Substitutions in a Minibinder Against Archaeal Gar1

The target was the H/ACA RNA-protein complex protein Gar1 from a Thermoprotei archaeon, possibly a single domain of it: MRRLGKALHELRSGLLLVKPTASLRPASLLQLKVLNRDGKEVGEVFDVIGSTWSPYVVVKLHRSGVDKELYVEEPRGAKPSRGGRRGRSRH

The starting design was a 91-residue minibinder: QPPYYYFGAGVPKPKNAEVNRLLNELGKLVFYYIEEGPSKYYDEVFDIVLKVRKILSNPNASDEEKIKALKKFIKKMKKIIKKAEEEAAAQ

Computed backbone of the complex, before any changes:
Amino acid sequence: MRRLGKALHELRSGLLLVKPTASLRPASLLQLKVLNRDGKEVGEVFDVIGSTWSPYVVVKLHRSGVDKELYVEEPRGAKPSRGGRRGRSRH
Amino acid sequence: QPPYYYFGAGVPKPKNAEVNRLLNELGKLVFYYIEEGPSKYYDEVFDIVLKVRKILSNPNASDEEKIKALKKFIKKMKKIIKKAEEEAAAQ
């Protein structure tokens, strides 16, 4: 897992606003699983908003009361550059 | 010119110049508040974000309807900011 950023505000409707670490590409984050520092899934990336200078990530939480530090799973899907060769699906 | 503001990575970008101008004006207010404003009104501000995402994604909404809605959201954001400033001054 890699660092996503810090939780800023938990909103109603189970959404969480996160200030991301630098070097995030907004579209690459969509629908990734969000983890706490213990590696447990706490939600998924819902969207990215803000400006090119100051992006914010919106996470849809499975439950409220998450820790300040948040992480994302590494993509497991057949990312083209990695996969070229159909990745080994579990079988 | 002003920074590019976006209300979602998957939200269609409008082509109409006045819609884009109003989105940029609204973005300045919304994201200023997210960065500098008190947490008391974050849910109300984020409701505006969600409504913007919805109208921009609605294929049946005309550019005139989008302009009208964005002008209302800008007015509401200015009221939220003014109320927050008055409450801070009273403390």

The site comprised strand residues, including L11, L15, L17, F46 to I49, Y56 and V58, and neighboring loops, notably G50 to S54. The binder's N-terminal loop lay along target D47 to W53, while its first two helices covered a largely hydrophobic patch edged by H9, R12 and D47. All structures and binding outcomes were computational predictions, and none was measured.

Variant 1. P to D at position 38 replaced a binder loop residue with no steady target contact. Predicted binding showed a gain over the starting design, and the substitution was kept. D38 made no steady contact either, but binder S39 now packed on target H9, and binder Y42 on target L17. Removing the rigid proline may have let the loop settle.

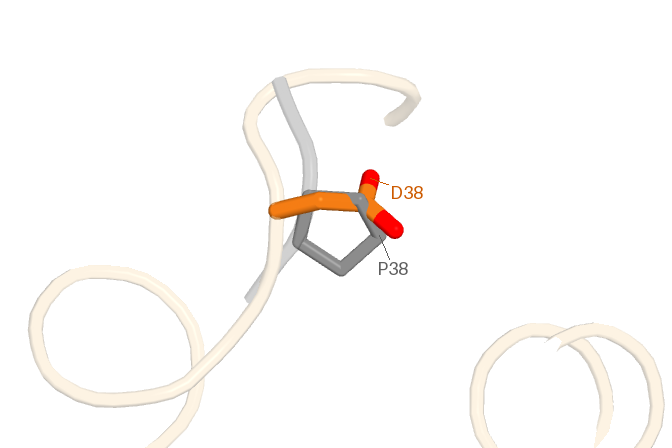
P to D at position 38, with the old side chain gray and the new orange; target residues, blue in these close-ups, are too distant to appear. Each close-up shows one of several predicted models, with close polar atoms joined by dashes; only those that persist from model to model count as bonds in the text.

Variant 2. G to F at position 37 altered the same loop, again at a residue without steady target contact. This left predicted binding about as it was, and G37 stayed. The added ring found no lasting partner, which probably explains the indifference.

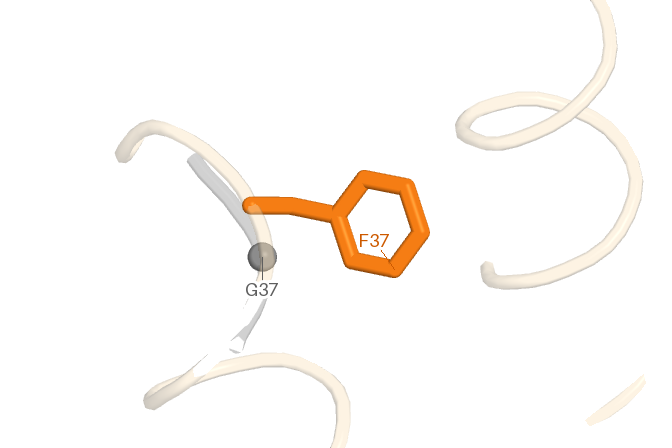
G to F at position 37, with no target residue near enough to draw.

Variant 3. F to W at position 7 and A to F at position 9 enlarged two N-terminal loop residues. F7 had grazed target D47 to I49; A9 had packed on P26 and L30 and made backbone hydrogen bonds with D47 and V48. For predicted binding, the pair was harmful and was discarded. W7 still only grazed the target, while F9 packed on L30, D47 and V48 but lost the V48 hydrogen bond. Bulk may have displaced the backbone, though neither substitution could be blamed alone.

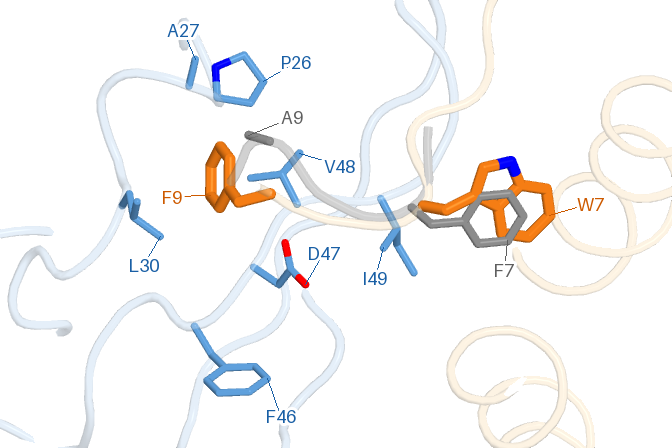
F to W at position 7 and A to F at position 9, near target L30 and D47 to I49.

Variant 4. K to R at position 66 changed a residue in helix 3 with no steady target contact. The variant offered neither gain nor loss in predicted binding and was set aside. Arginine preserved the charge and likewise stayed off the interface.

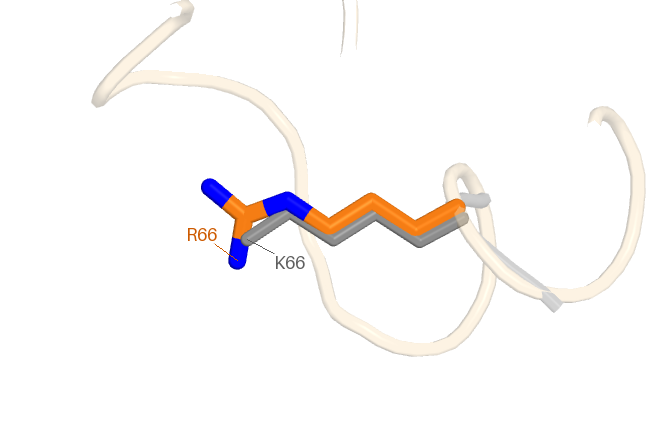
K to R at position 66, with no target residue within drawing range.

Variant 5. Q to L at position 1 replaced the binder's first residue, which brushed target W53. The computed result was parity with the best design so far, so Q1 remained. Leucine also only brushed W53, presumably burying too little to matter.

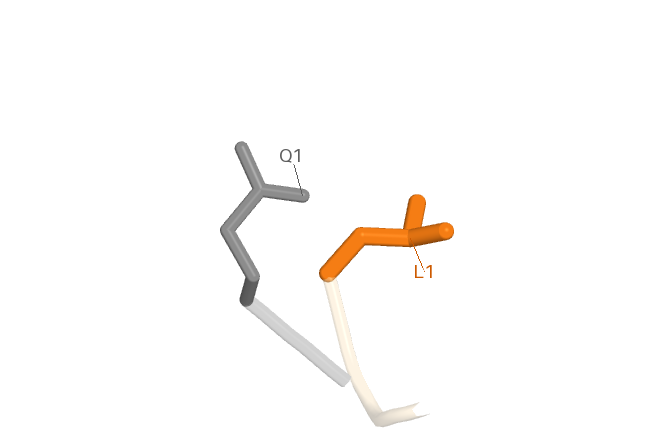
Q to L at position 1, with no target residue close enough to show.

Variant 6. F to Y at position 46 added a hydroxyl to a helix 2 ring that packed on target L11, L15 and V58. The substitution strengthened predicted binding and was carried forward. Y46 packed on L11, R12 and L15. Binder I34 gained a backbone hydrogen bond to target H9, and the bond to target V48 shifted from binder A9 to G8. Tyrosine plausibly suited the boundary between hydrophobic and polar surface, although its hydroxyl showed no hydrogen bond to the target.

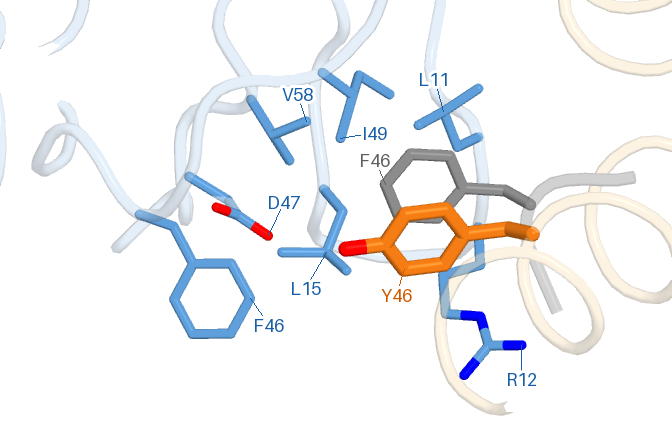
F to Y at binder position 46, near target L11, R12, L15 and V58.

Variant 7. F to T at position 31 removed a helix 1 ring that packed on target I49 and G50. For predicted binding, this was very harmful, and F31 was retained. T31 merely grazed target Y56. The small, polar side chain probably left uncovered the surface that the flat ring had buried.

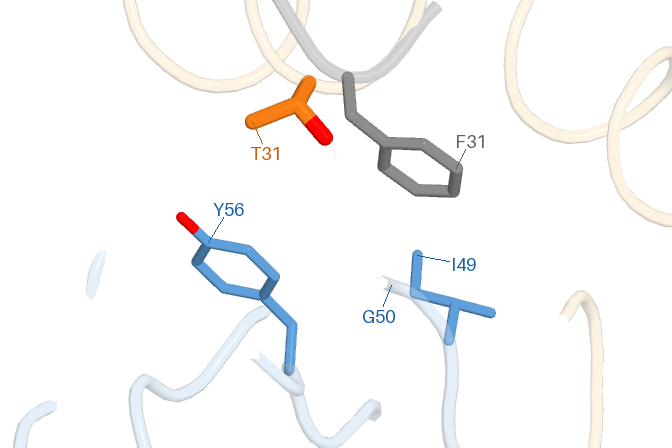
F to T at position 31, near target I49, G50 and Y56.

Variant 8. Y to W at position 42 replaced a helix 2 residue that hydrogen-bonded to target H9 and packed on H9 and L11. The variant was predicted to bind far worse and was dropped. W42 packed on H9 and L17 without the hydrogen bond, while binder I34 lost its packing on target L11, and binder D43 a hydrogen bond to target R12. The larger ring probably disturbed its neighbors' fit.

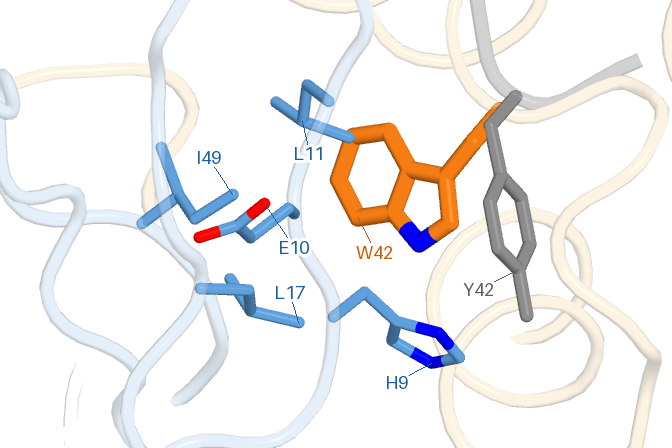
Y to W at position 42, near target H9, L11 and L17.

Variant 9. G to Y at position 8 added a side chain where the binder's backbone paired with target V48. Predicted binding showed a loss relative to the best design so far, so G8 stayed. Y8 packed on target L30 and D47, while binder A9 took over the V48 bond and lost its own to D47. Despite new polar contacts elsewhere, the loop seemed better served by glycine's small size and flexibility.

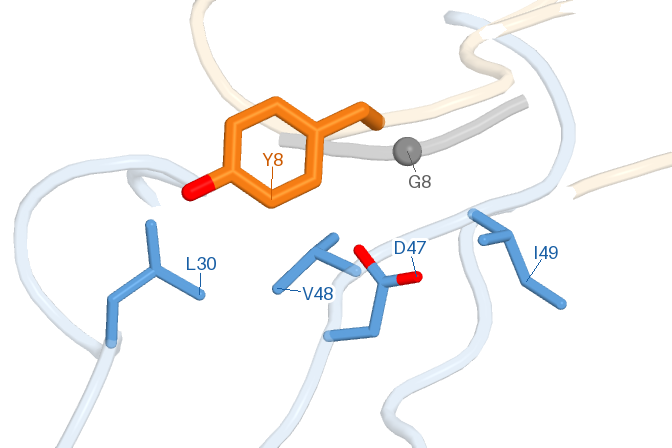
G to Y at position 8, near target L30, D47 and V48.

Variant 10. Y to Q at position 4 changed a loop residue whose backbone hydrogen-bonded to target T52. The substitution left predicted binding essentially unchanged and was not adopted. Q4 made the same bonds, suggesting that the ring contributed little.

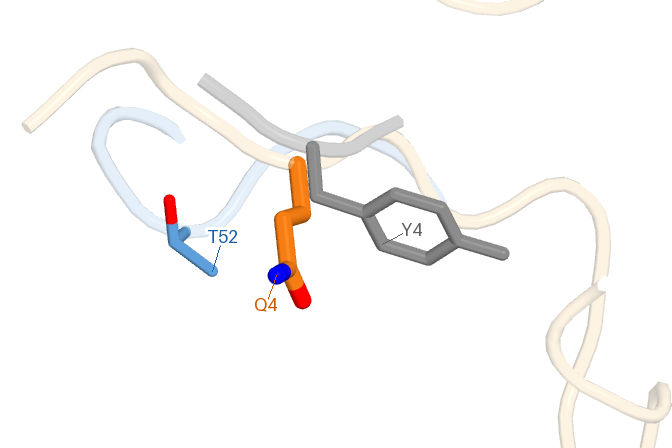
Y to Q at position 4, beside target T52.

Variant 11. Y to A at position 42 and R to Q at position 53 came together in helix 2. Y42 had hydrogen-bonded to target H9 and packed on H9 and L11; R53 had formed a salt bridge with target D47. For predicted binding, the pair was beneficial, and both were kept. A42 still packed on H9, and Q53 hydrogen-bonded to D47. Binder S39 now hydrogen-bonded to H9, and binder E35 gained a salt bridge with target K19. Less bulk at position 42 may have allowed a closer fit, consistent with the tryptophan result, but neither substitution was tested alone.

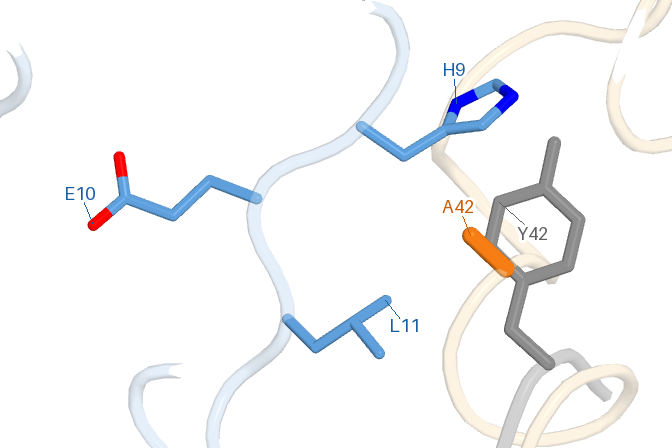
Y to A at position 42, near target H9, E10 and L11.

Variant 12. E to Y at position 35 replaced a helix 1 residue that formed a salt bridge with target K19 and both hydrogen-bonded to and packed on target Y56. The variant was expected to bind worse and was dropped. Y35 kept only the packing. The lost polar contacts or an awkwardly placed ring could have been responsible.

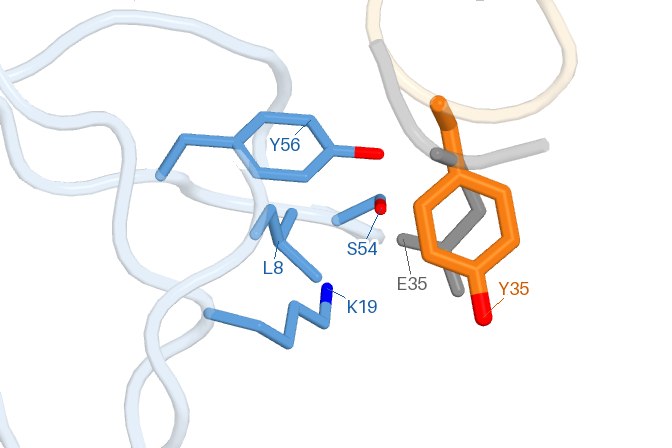
E to Y at position 35, near target K19, S54 and Y56.

Variant 13. Y to L at position 4 again changed the residue whose backbone paired with target T52. Predicted binding was on a par with the best design so far, and Y4 remained. L4 lost that bond but packed on target W53, perhaps an even exchange.

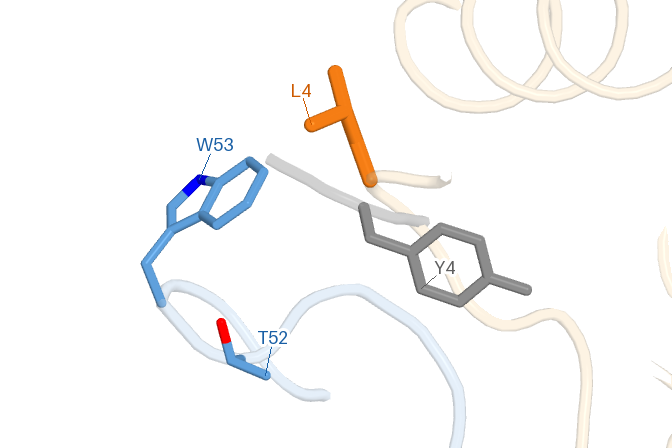
Y to L at position 4, near target T52 and W53.

Variant 14. E to R at position 35 reversed the charge of the residue contacting target K19 and Y56. This left predicted binding roughly level, and E35 was retained. R35 only grazed Y56. Because losing both polar contacts cost so little, the tyrosine's penalty more likely arose from its rigid bulk.

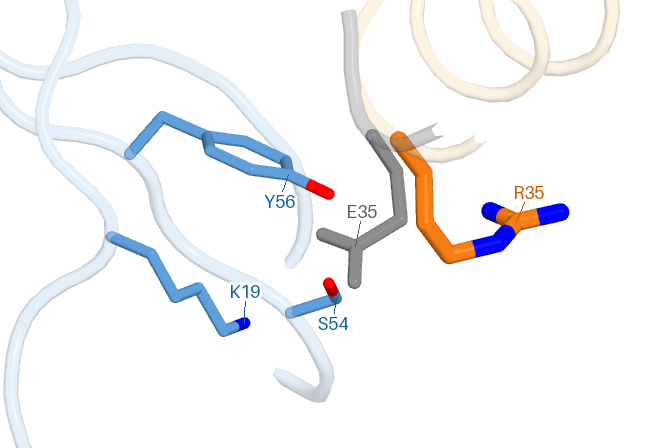
E to R at position 35, near target K19, S54 and Y56.

Variant 15. A to G at position 9 removed a methyl group that packed on target L30, from a residue whose backbone bonded to target D47. For predicted binding, this was inconsequential, and A9 stayed. G9 kept the hydrogen bond, suggesting that the L30 contact was dispensable.

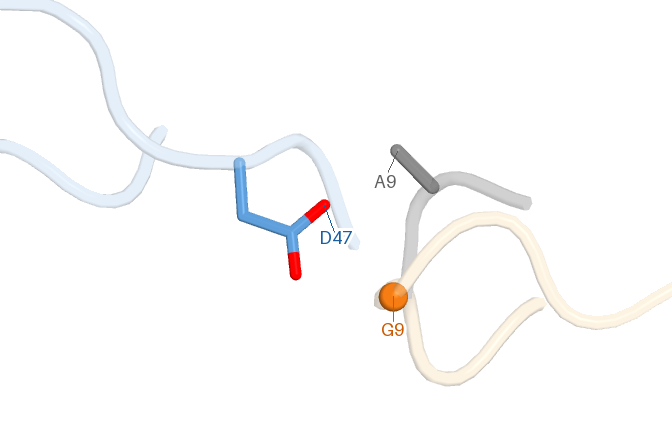
A to G at position 9, with the old binder overlaid on the new pose, beside target D47.

Variant 16. E to K at position 35 put another positive residue in place of the partner of target K19 and Y56. The variant brought no predicted gain or loss and was not kept. Like arginine, K35 only skimmed Y56; flexible side chains could probably turn toward solvent.

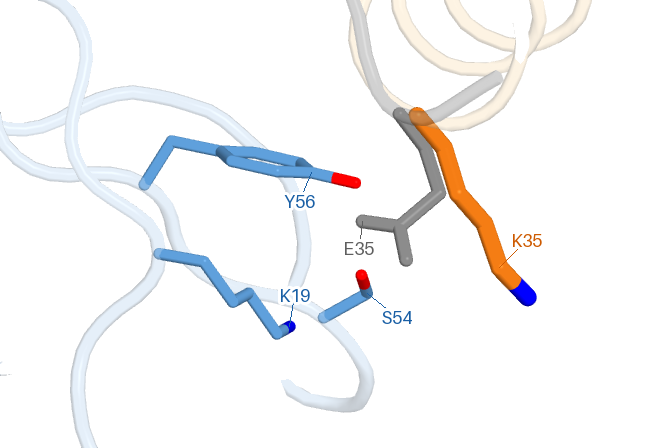
E to K at position 35, near target K19, S54 and Y56.

The best design overall was variant 11, which carried P to D at position 38, Y to A at 42, F to Y at 46 and R to Q at 53. It had a confidently modelled interface and was predicted to bind far better than the start.

Its sequence was: QPPYYYFGAGVPKPKNAEVNRLLNELGKLVFYYIEEGDSKYADEVYDIVLKVQKILSNPNASDEEKIKALKKFIKKMKKIIKKAEEEAAAQ

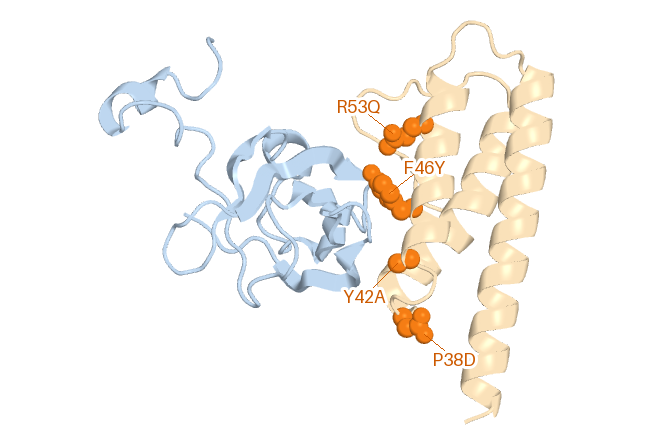
The final complex, with the target pale blue, the binder pale orange and the side chains that differ from the start as orange spheres.

Against this target, the predictions favored aromatic cover of the hydrophobic patch: phenylalanine at binder position 31 over target I49, G50 and Y56, and tyrosine at 46 over target L11, L15, L17 and V58. Binder Y6, I34 and V49 supplied further packing, and D43 engaged target R12, though none was varied. They also favored aspartate over proline at 38, and alanine at 42 together with glutamine at 53, facing target H9 and D47 respectively.

Along target D47 to T52, the modelled binder relied on backbone hydrogen bonds, with small residues suiting positions 8 and 9 and varied side chains tolerated at 4. Position 35 accepted a flexible residue of either charge, and the substitutions at 1, 37 and 66 made little difference. The predictions argued against a small polar residue at 31, tryptophan at 42, tyrosine at 8 or 35, and larger rings at 7 and 9 together.